Biochemist: What surface does this nanobody cover on its target, an actinomycete mannose-6-phosphate isomerase-like protein of the cupin superfamily?

Target: MPEESPTVAADSLPEQPTVLVLADVHELVDDSRIPSGARWTLAEPGRQLDANLIHLPAGQRVETHTEPDLDVVLVVVAGGGSVGTPNGEQTLADGNIVWLPHGSTRNITAGDSGLSYLTVHRRRPGLQISKRPGH

Starting binder: QLQLVESGGGLVQAGGSMRLSCAASGFIFIYAMGWHRQAPGKQRELVAKIDGGGTYYDDSVKGRFTISRDNTKNTVYLQMNSLKVEDTAVYYCAAEAMYGLIGRVYWGQGTQVTVSS

A model of the two together, with the target as the first chain:
Amino acid sequence: MPEESPTVAADSLPEQPTVLVLADVHELVDDSRIPSGARWTLAEPGRQLDANLIHLPAGQRVETHTEPDLDVVLVVVAGGGSVGTPNGEQTLADGNIVWLPHGSTRNITAGDSGLSYLTVHRRRPGLQISKRPGH
Amino acid sequence: QLQLVESGGGLVQAGGSMRLSCAASGFIFIYAMGWHRQAPGKQRELVAKIDGGGTYYDDSVKGRFTISRDNTKNTVYLQMNSLKVEDTAVYYCAAEAMYGLIGRVYWGQGTQVTVSS
Repeated sequence: MPEESPTVAADSLPEQPTVLVLADVHELVDDSRIPSGARWTLAEPGRQLDANLIHLPAGQRVETHTEPDLDVVLVVVAGGGSVGTPNGEQTLADGNIVWLPHGSTRNITAGDSGLSYLTVHRRRPGLQISKRPGH
Repeated sequence: QLQLVESGGGLVQAGGSMRLSCAASGFIFIYAMGWHRQAPGKQRELVAKIDGGGTYYDDSVKGRFTISRDNTKNTVYLQMNSLKVEDTAVYYCAAEAMYGLIGRVYWGQGTQVTVSS
């Protein structure tokens, strides 16, 4: 009897990367199960960006810090507060897009209604074997 | 106060066991915690890591070391069994965590583990 031809094409091309709807920010800001901190983080394997949805309850702060390496885009998705820099403070309101360039010194303070925001920035390697550990 | 505080190091005989602890405070969010070690004259190397996806170990410690995390205390533990002289090093707690607006790796001060023959 004639032999069945083997399937030829099954392993010859890479699969198309999958496009996903990952979350709904309105549902995340309504989710009171996490009262402070990250309500969502981007966790896709092989990603080139990191993103986090953070909630700060009323009066909570991201303390003053300087980021030397990474630019950050911050989007206020609920509530309000302020961003402080050496040049002064700016009010944050729902829907604001904030540019936080590398090298800037800043802090964030949540207002009386709390503050929820999404950050997006270039991915930084996590805990990895390193040739020269930092201090 | 932002802190990673290691404890549990010291002197132990080869074949013995030791447990390290590291407590984290002051972070907005912790993605992962782990342990690195640095032997004299060597570079710091990852020993074990725990994150949302599970646990990871260097091949030299698999089957002998166990990492675990108590999320209610933001504390990570390293159980080290069947210790060898080659395990002698300063062990550093590390956290991939958010203090500012982005995640970074933060380091504890280190704790000496000395394994004598």

Structural biologist: Its CDR3 lies against strands carrying target His65, Glu67 and His121, while a target loop bearing Leu127 and Ile129 meets CDR2, CDR3 and the framework. All structures and outcomes here are model predictions, plausible but unmeasured.

Biochemist: The first round gives the binder M33F, G100S, I102L and R104Y. What happens to complex formation?

Structural biologist: It is predicted to be strongly disfavoured. R104Y removes the charge that pairs with target Glu67, which may contribute, but the variant has no reliable pose to examine. The starting design remains the running best.

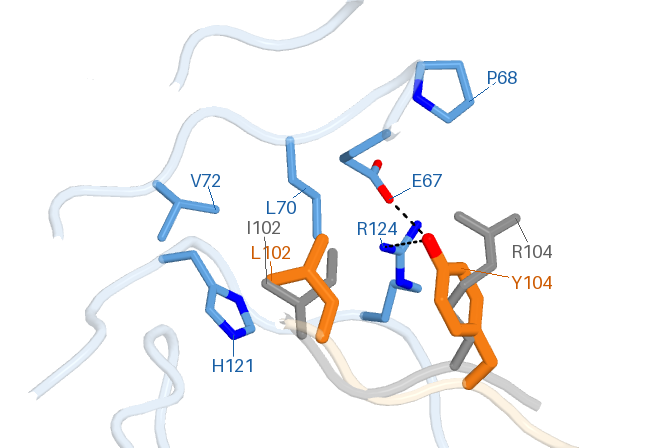
I102L and R104Y near target Glu67, Leu70 and Arg124, with old side chains gray, new ones orange and target residues blue. Throughout, dashed lines are the polar contacts of just the one model drawn; the text follows the consensus of the predictions, so the two can differ.

Biochemist: Do I102V and G103N weaken or strengthen the association?

Structural biologist: They are predicted to strengthen it, and this becomes the running best. Binder Gly103 only grazes target Arg124, whereas asparagine hydrogen-bonds to target Asp50 and Asn52, with backbone bonds to His121 and Arg124. That network plausibly outweighs two losses: binder residue 102 leaves target Val72, and binder Tyr31 releases Asn52.

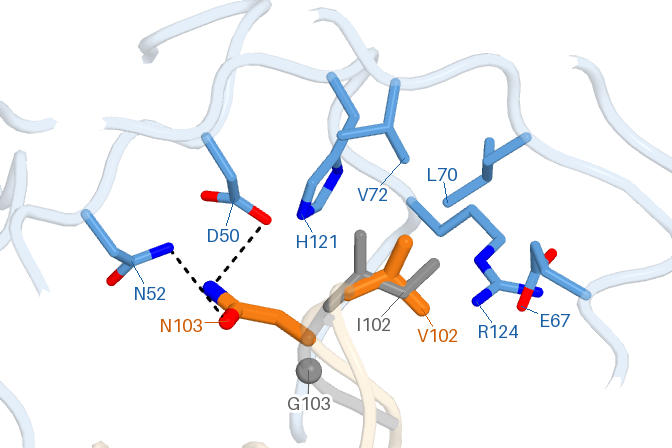
I102V and G103N beside target Asp50, Asn52 and His121.

Biochemist: Would V102H and V105H make that binder better?

Structural biologist: Probably not; it looks far worse, with no dependable pose. Binder Val102 rests against target Glu67, Leu70 and His121, and binder Val105 against Gly126 and Leu127. Larger, polar histidines may fit poorly.

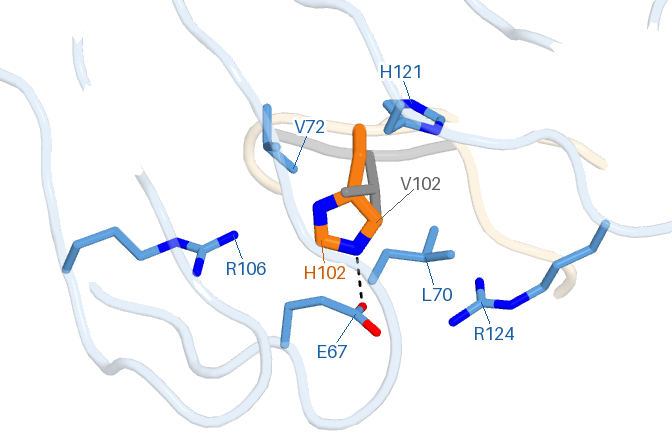
V102H near target Glu67, Leu70 and His121.

Biochemist: How do L101Y and N103M affect complex formation?

Structural biologist: It is predicted to be disfavoured. Tyrosine reaches further than leucine, adding target Val72 and Leu74 among others, but loses the backbone bond to target His65. Methionine gives up the bonds to target Asp50 and Asn52. Extra packing apparently fails to compensate.

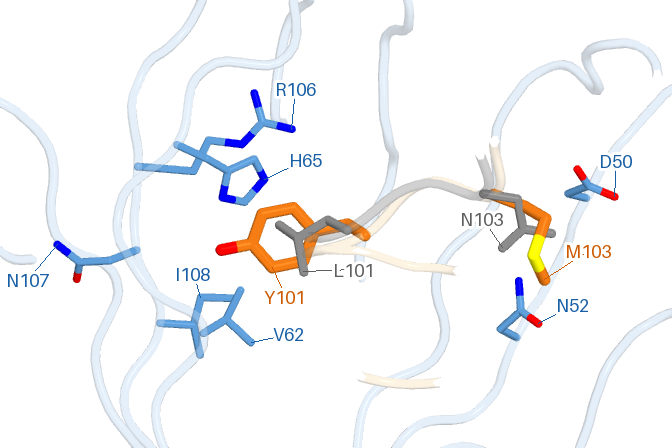
L101Y and N103M among target Asp50, Asn52, His65 and Ile108.

Biochemist: Do Y56M and N103V weaken or strengthen the association?

Structural biologist: Neither, by prediction, so they are not kept. Methionine retains little of tyrosine's contact with target Ile129, and valine loses the bonds to target Asp50 and Asn52. Binder Leu101 gains target Leu100, but the contacts don't really explain the tie.

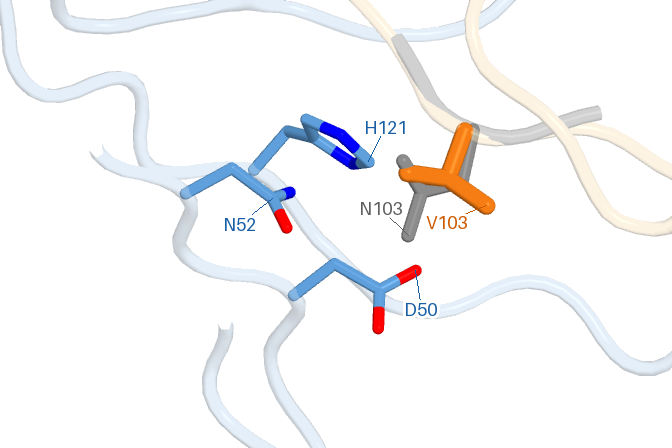
N103V beside target Asp50, Asn52 and His121.

Biochemist: Would Y31L, Y99E, V102L and N103G improve the binder?

Structural biologist: Probably not; it looks much worse. Y31L loses a hydrogen bond to target Arg47, Y99E loses a faint contact, and N103G keeps only the backbone bond to target Arg124. V102L preserves its packing, but the pose shifts.

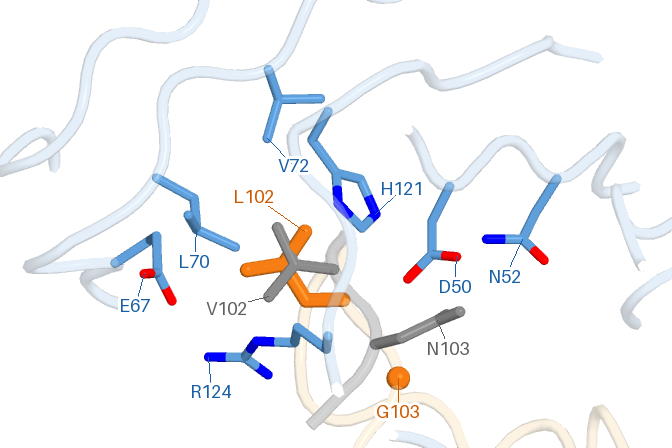
V102L and N103G near target Asp50, Leu70 and Arg124.

Biochemist: What do G34Y and L101Y do to complex formation?

Structural biologist: It is predicted to be strongly disfavoured, and no trustworthy pose emerges. Binder Gly34 skims target Leu127, while binder Leu101 nestles among target Val62, His65, Ile108 and Tyr117. Two added rings may crowd the interface or disturb the nanobody's fold.

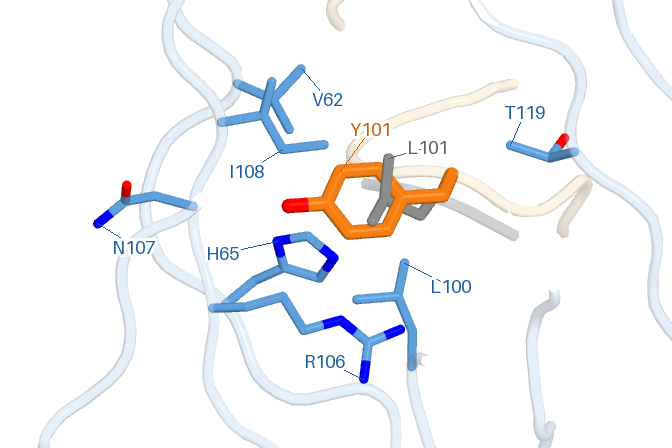
L101Y among target Val62, His65 and Ile108.

Biochemist: Do Y31F, G34L, G100D and L101Y weaken or strengthen the association?

Structural biologist: They are predicted to weaken it greatly. Phenylalanine lacks the hydroxyl that presumably bonds to target Arg47, and both glycines give up flexibility. With the placement uncertain, no single substitution can be blamed.

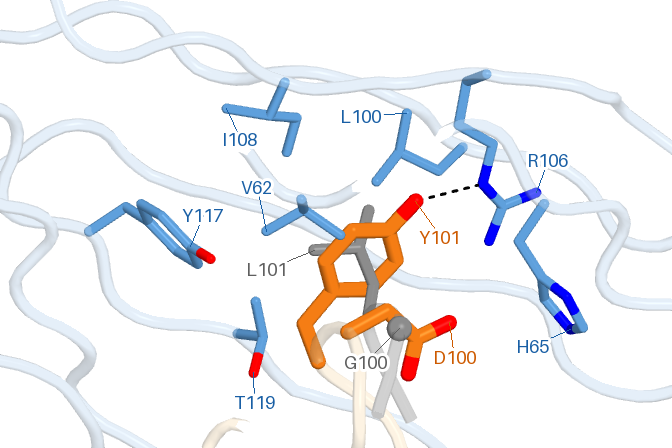
L101Y and G100D near target Val62, His65 and Tyr117.

Biochemist: Would F29S and N103G make the binder better?

Structural biologist: Probably not; it looks far worse and finds no convincing pose. Removing both the ring against target Ala38 and Thr41 and the amide at target Asp50 and Asn52 may cost two anchors at once.

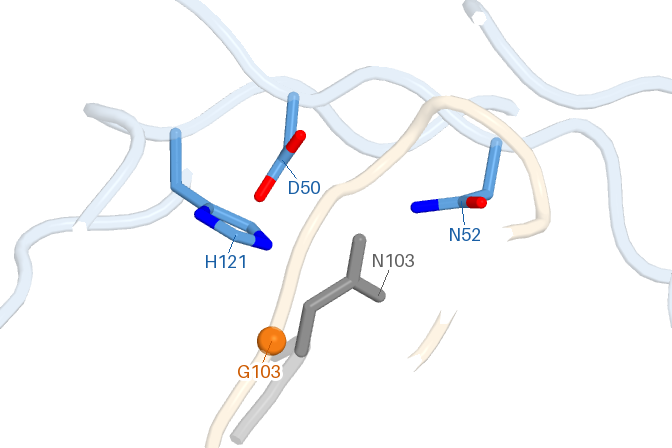
N103G, laid onto the earlier design's pose, beside target Asp50, Asn52 and His121.

Biochemist: How does complex formation fare with A94F, A95I, G100Q and N103A?

Structural biologist: It is predicted to be disfavoured. Glutamine gains packing on target His65, but N103A drops the bonds to target Asp50 and Asn52. Binder positions 94 and 95, though now bulkier, lose their light touch on target Leu127, and the binder shifts.

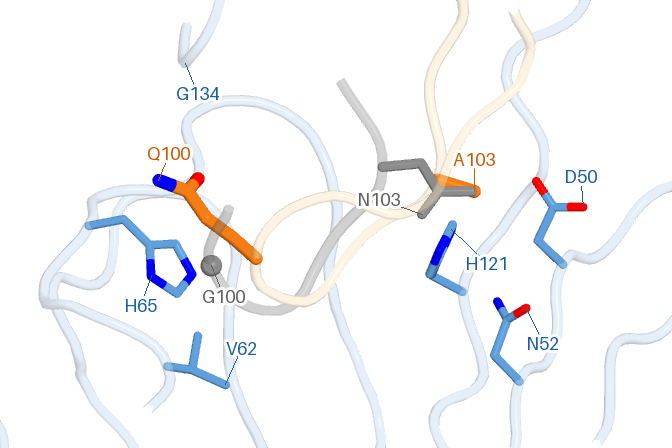
N103A and G100Q near target Asp50, Asn52 and His65.

Biochemist: Do M33W, M98H, V102H and R104Y weaken or strengthen the association?

Structural biologist: They are expected to weaken it sharply. Binder His102 hydrogen-bonds to target Glu67 but leaves Leu70 and His121, and R104Y forfeits the Glu67 salt bridge. In the altered pose, M98H loses packing on target Asn52 and Ile54, and the tryptophan finds no lasting contact.

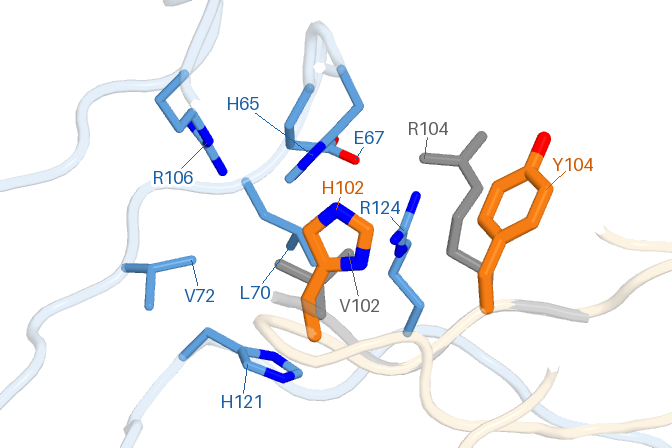
V102H and R104Y near target Glu67, Leu70 and His121.

Biochemist: Would Y31D and G34V improve the binder?

Structural biologist: Probably not; it looks unchanged, so the running best stands. Aspartate loses tyrosine's bond to target Arg47, while valine packs against target Leu127, which glycine hardly reaches. Gains and losses may cancel.

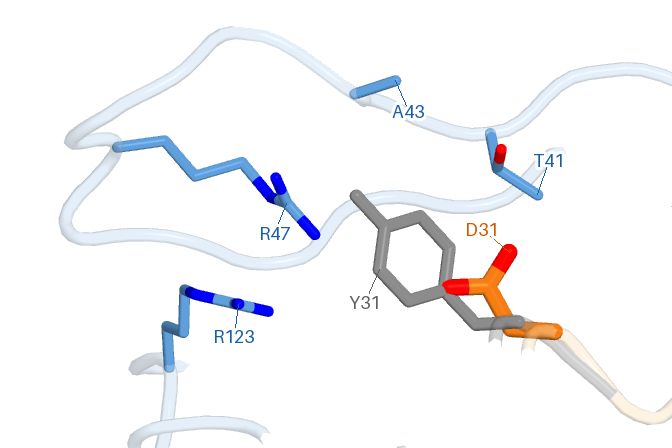
Y31D near target Thr41, Ala43 and Arg47.

Biochemist: What do K49P and V102E mean for complex formation?

Structural biologist: They are predicted to leave it about the same, and neither is kept. Proline loses lysine's bond to the backbone of target Leu127. Glutamate bonds to target His65 and pairs with target Arg106, but sits near the like charge of Glu67, perhaps offsetting the gain.

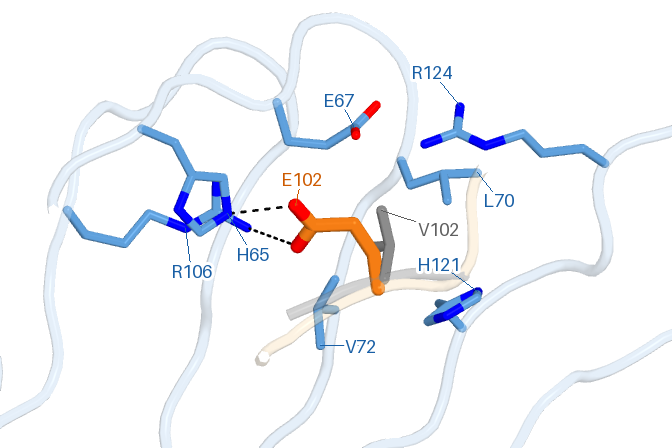
V102E among target His65, Glu67 and Arg106.

Biochemist: Do M98Y, V102L, N103G and R104F weaken or strengthen the association?

Structural biologist: The prediction is much weaker association, without a credible pose. The side chains bonding to target Asp50, Asn52 and Glu67 disappear together, which could leave CDR3 poorly anchored.

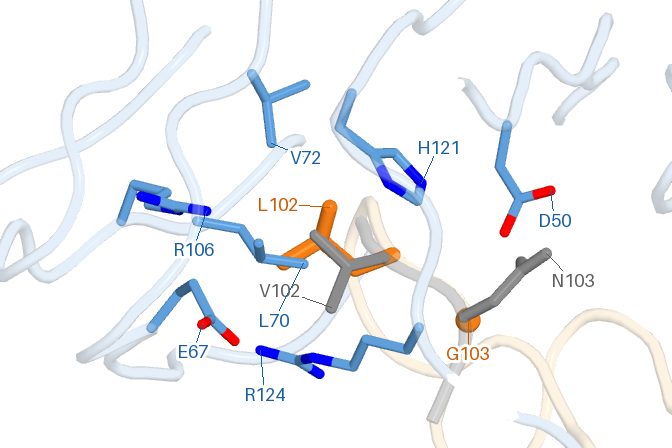
V102L and N103G near target Asp50, Glu67 and His121.

Biochemist: Would A94Y and N103R make the binder better?

Structural biologist: Probably not; it looks worse. Arginine trades the bonds to target Asp50 and Asn52 for one to the backbone of target Leu42, and approaches the target's positive Arg47. The tyrosine makes no stable contact, and the pose moves, costing binder Leu46 its packing on target Gln128 and Ile129.

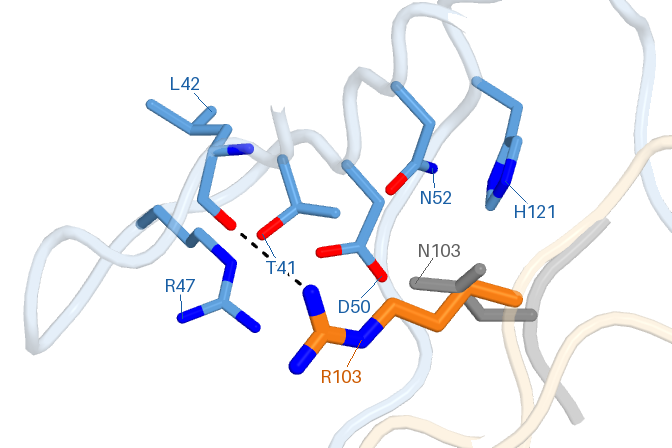
N103R near target Leu42, Arg47 and Asp50.

Biochemist: How do F29N, K49N, V102F and N103R affect complex formation?

Structural biologist: It is predicted to be strongly disfavoured. These substitutions replace the partners of target Ala38, Leu127, Leu70 and Asp50, respectively. The new pose is too uncertain to show which matters most.

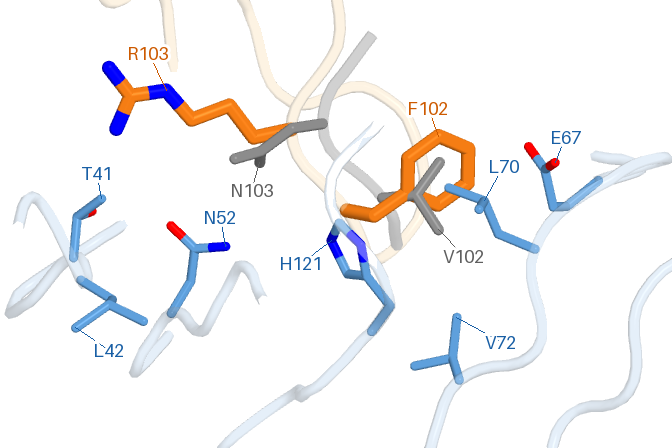
V102F and N103R near target Asn52, Leu70 and His121.

Biochemist: Do Y56D, E96D, M98V and G100L weaken or strengthen the association?

Structural biologist: They are predicted to strengthen it, and all four join the running best. Binder Asp56 keeps contact with target Ile129 and adds a salt bridge to Lys131. Binder Leu100 packs against target Val62, Glu63 and His65, where glycine offers little. E96D leaves the like charge of target Asp50 and meets Leu127, although it loses a salt bridge to Arg123. M98V sheds packing on target Asn52 and Ile54. The credit belongs to the set.

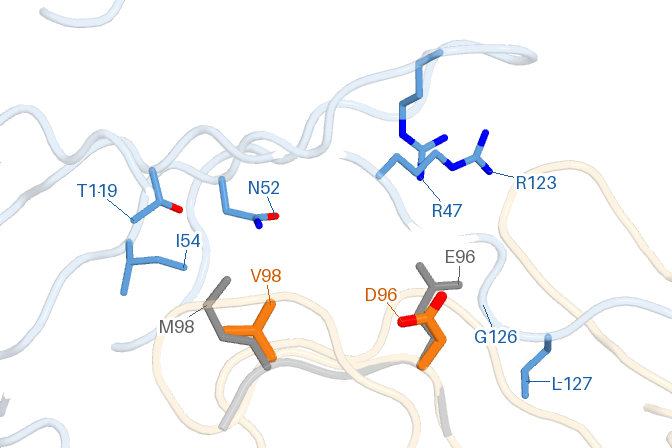
E96D and M98V near target Asn52, Ile54, Arg123 and Leu127.

Biochemist: Which design is best overall?

Structural biologist: The one carrying Y56D, E96D, M98V, G100L, I102V and G103N. It is predicted to be far better than the start, with moderate confidence in its interface.

Final binder: QLQLVESGGGLVQAGGSMRLSCAASGFIFIYAMGWHRQAPGKQRELVAKIDGGGTDYDDSVKGRFTISRDNTKNTVYLQMNSLKVEDTAVYYCAADAVYLLVNRVYWGQGTQVTVSS

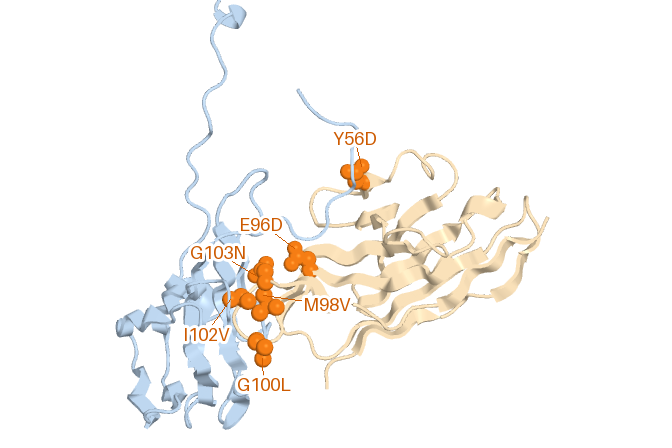
The final complex, target pale blue and binder pale orange, with side chains that differ from the start as orange spheres.

Biochemist: What does this target want from a binder?

Structural biologist: The predictions favour a CDR3 combining aliphatic packing with polar anchors. Binder Leu100 and Leu101 cover target Val62 and His65, and compact Val102 meets target Leu70 and His121. Binder Asn103 offers an amide to target Asp50 and Asn52, and Arg104 a positive charge to target Glu67. There is some latitude, since glutamate at 102 and valine at 103 each appear in a variant that ties.

Around that core, the favoured design keeps aromatic Phe29 on target Ala38 and Thr41, and holds the target's Leu127 loop with Leu46, Lys49, Asp96 and Val105, plus an acid at 56 facing target Lys131. The predictions argue against tyrosine at binder position 101, histidine at 102, glycine or arginine at 103, and aromatics at 94 or 104, although each of those fares badly in company with other substitutions and is never tested alone.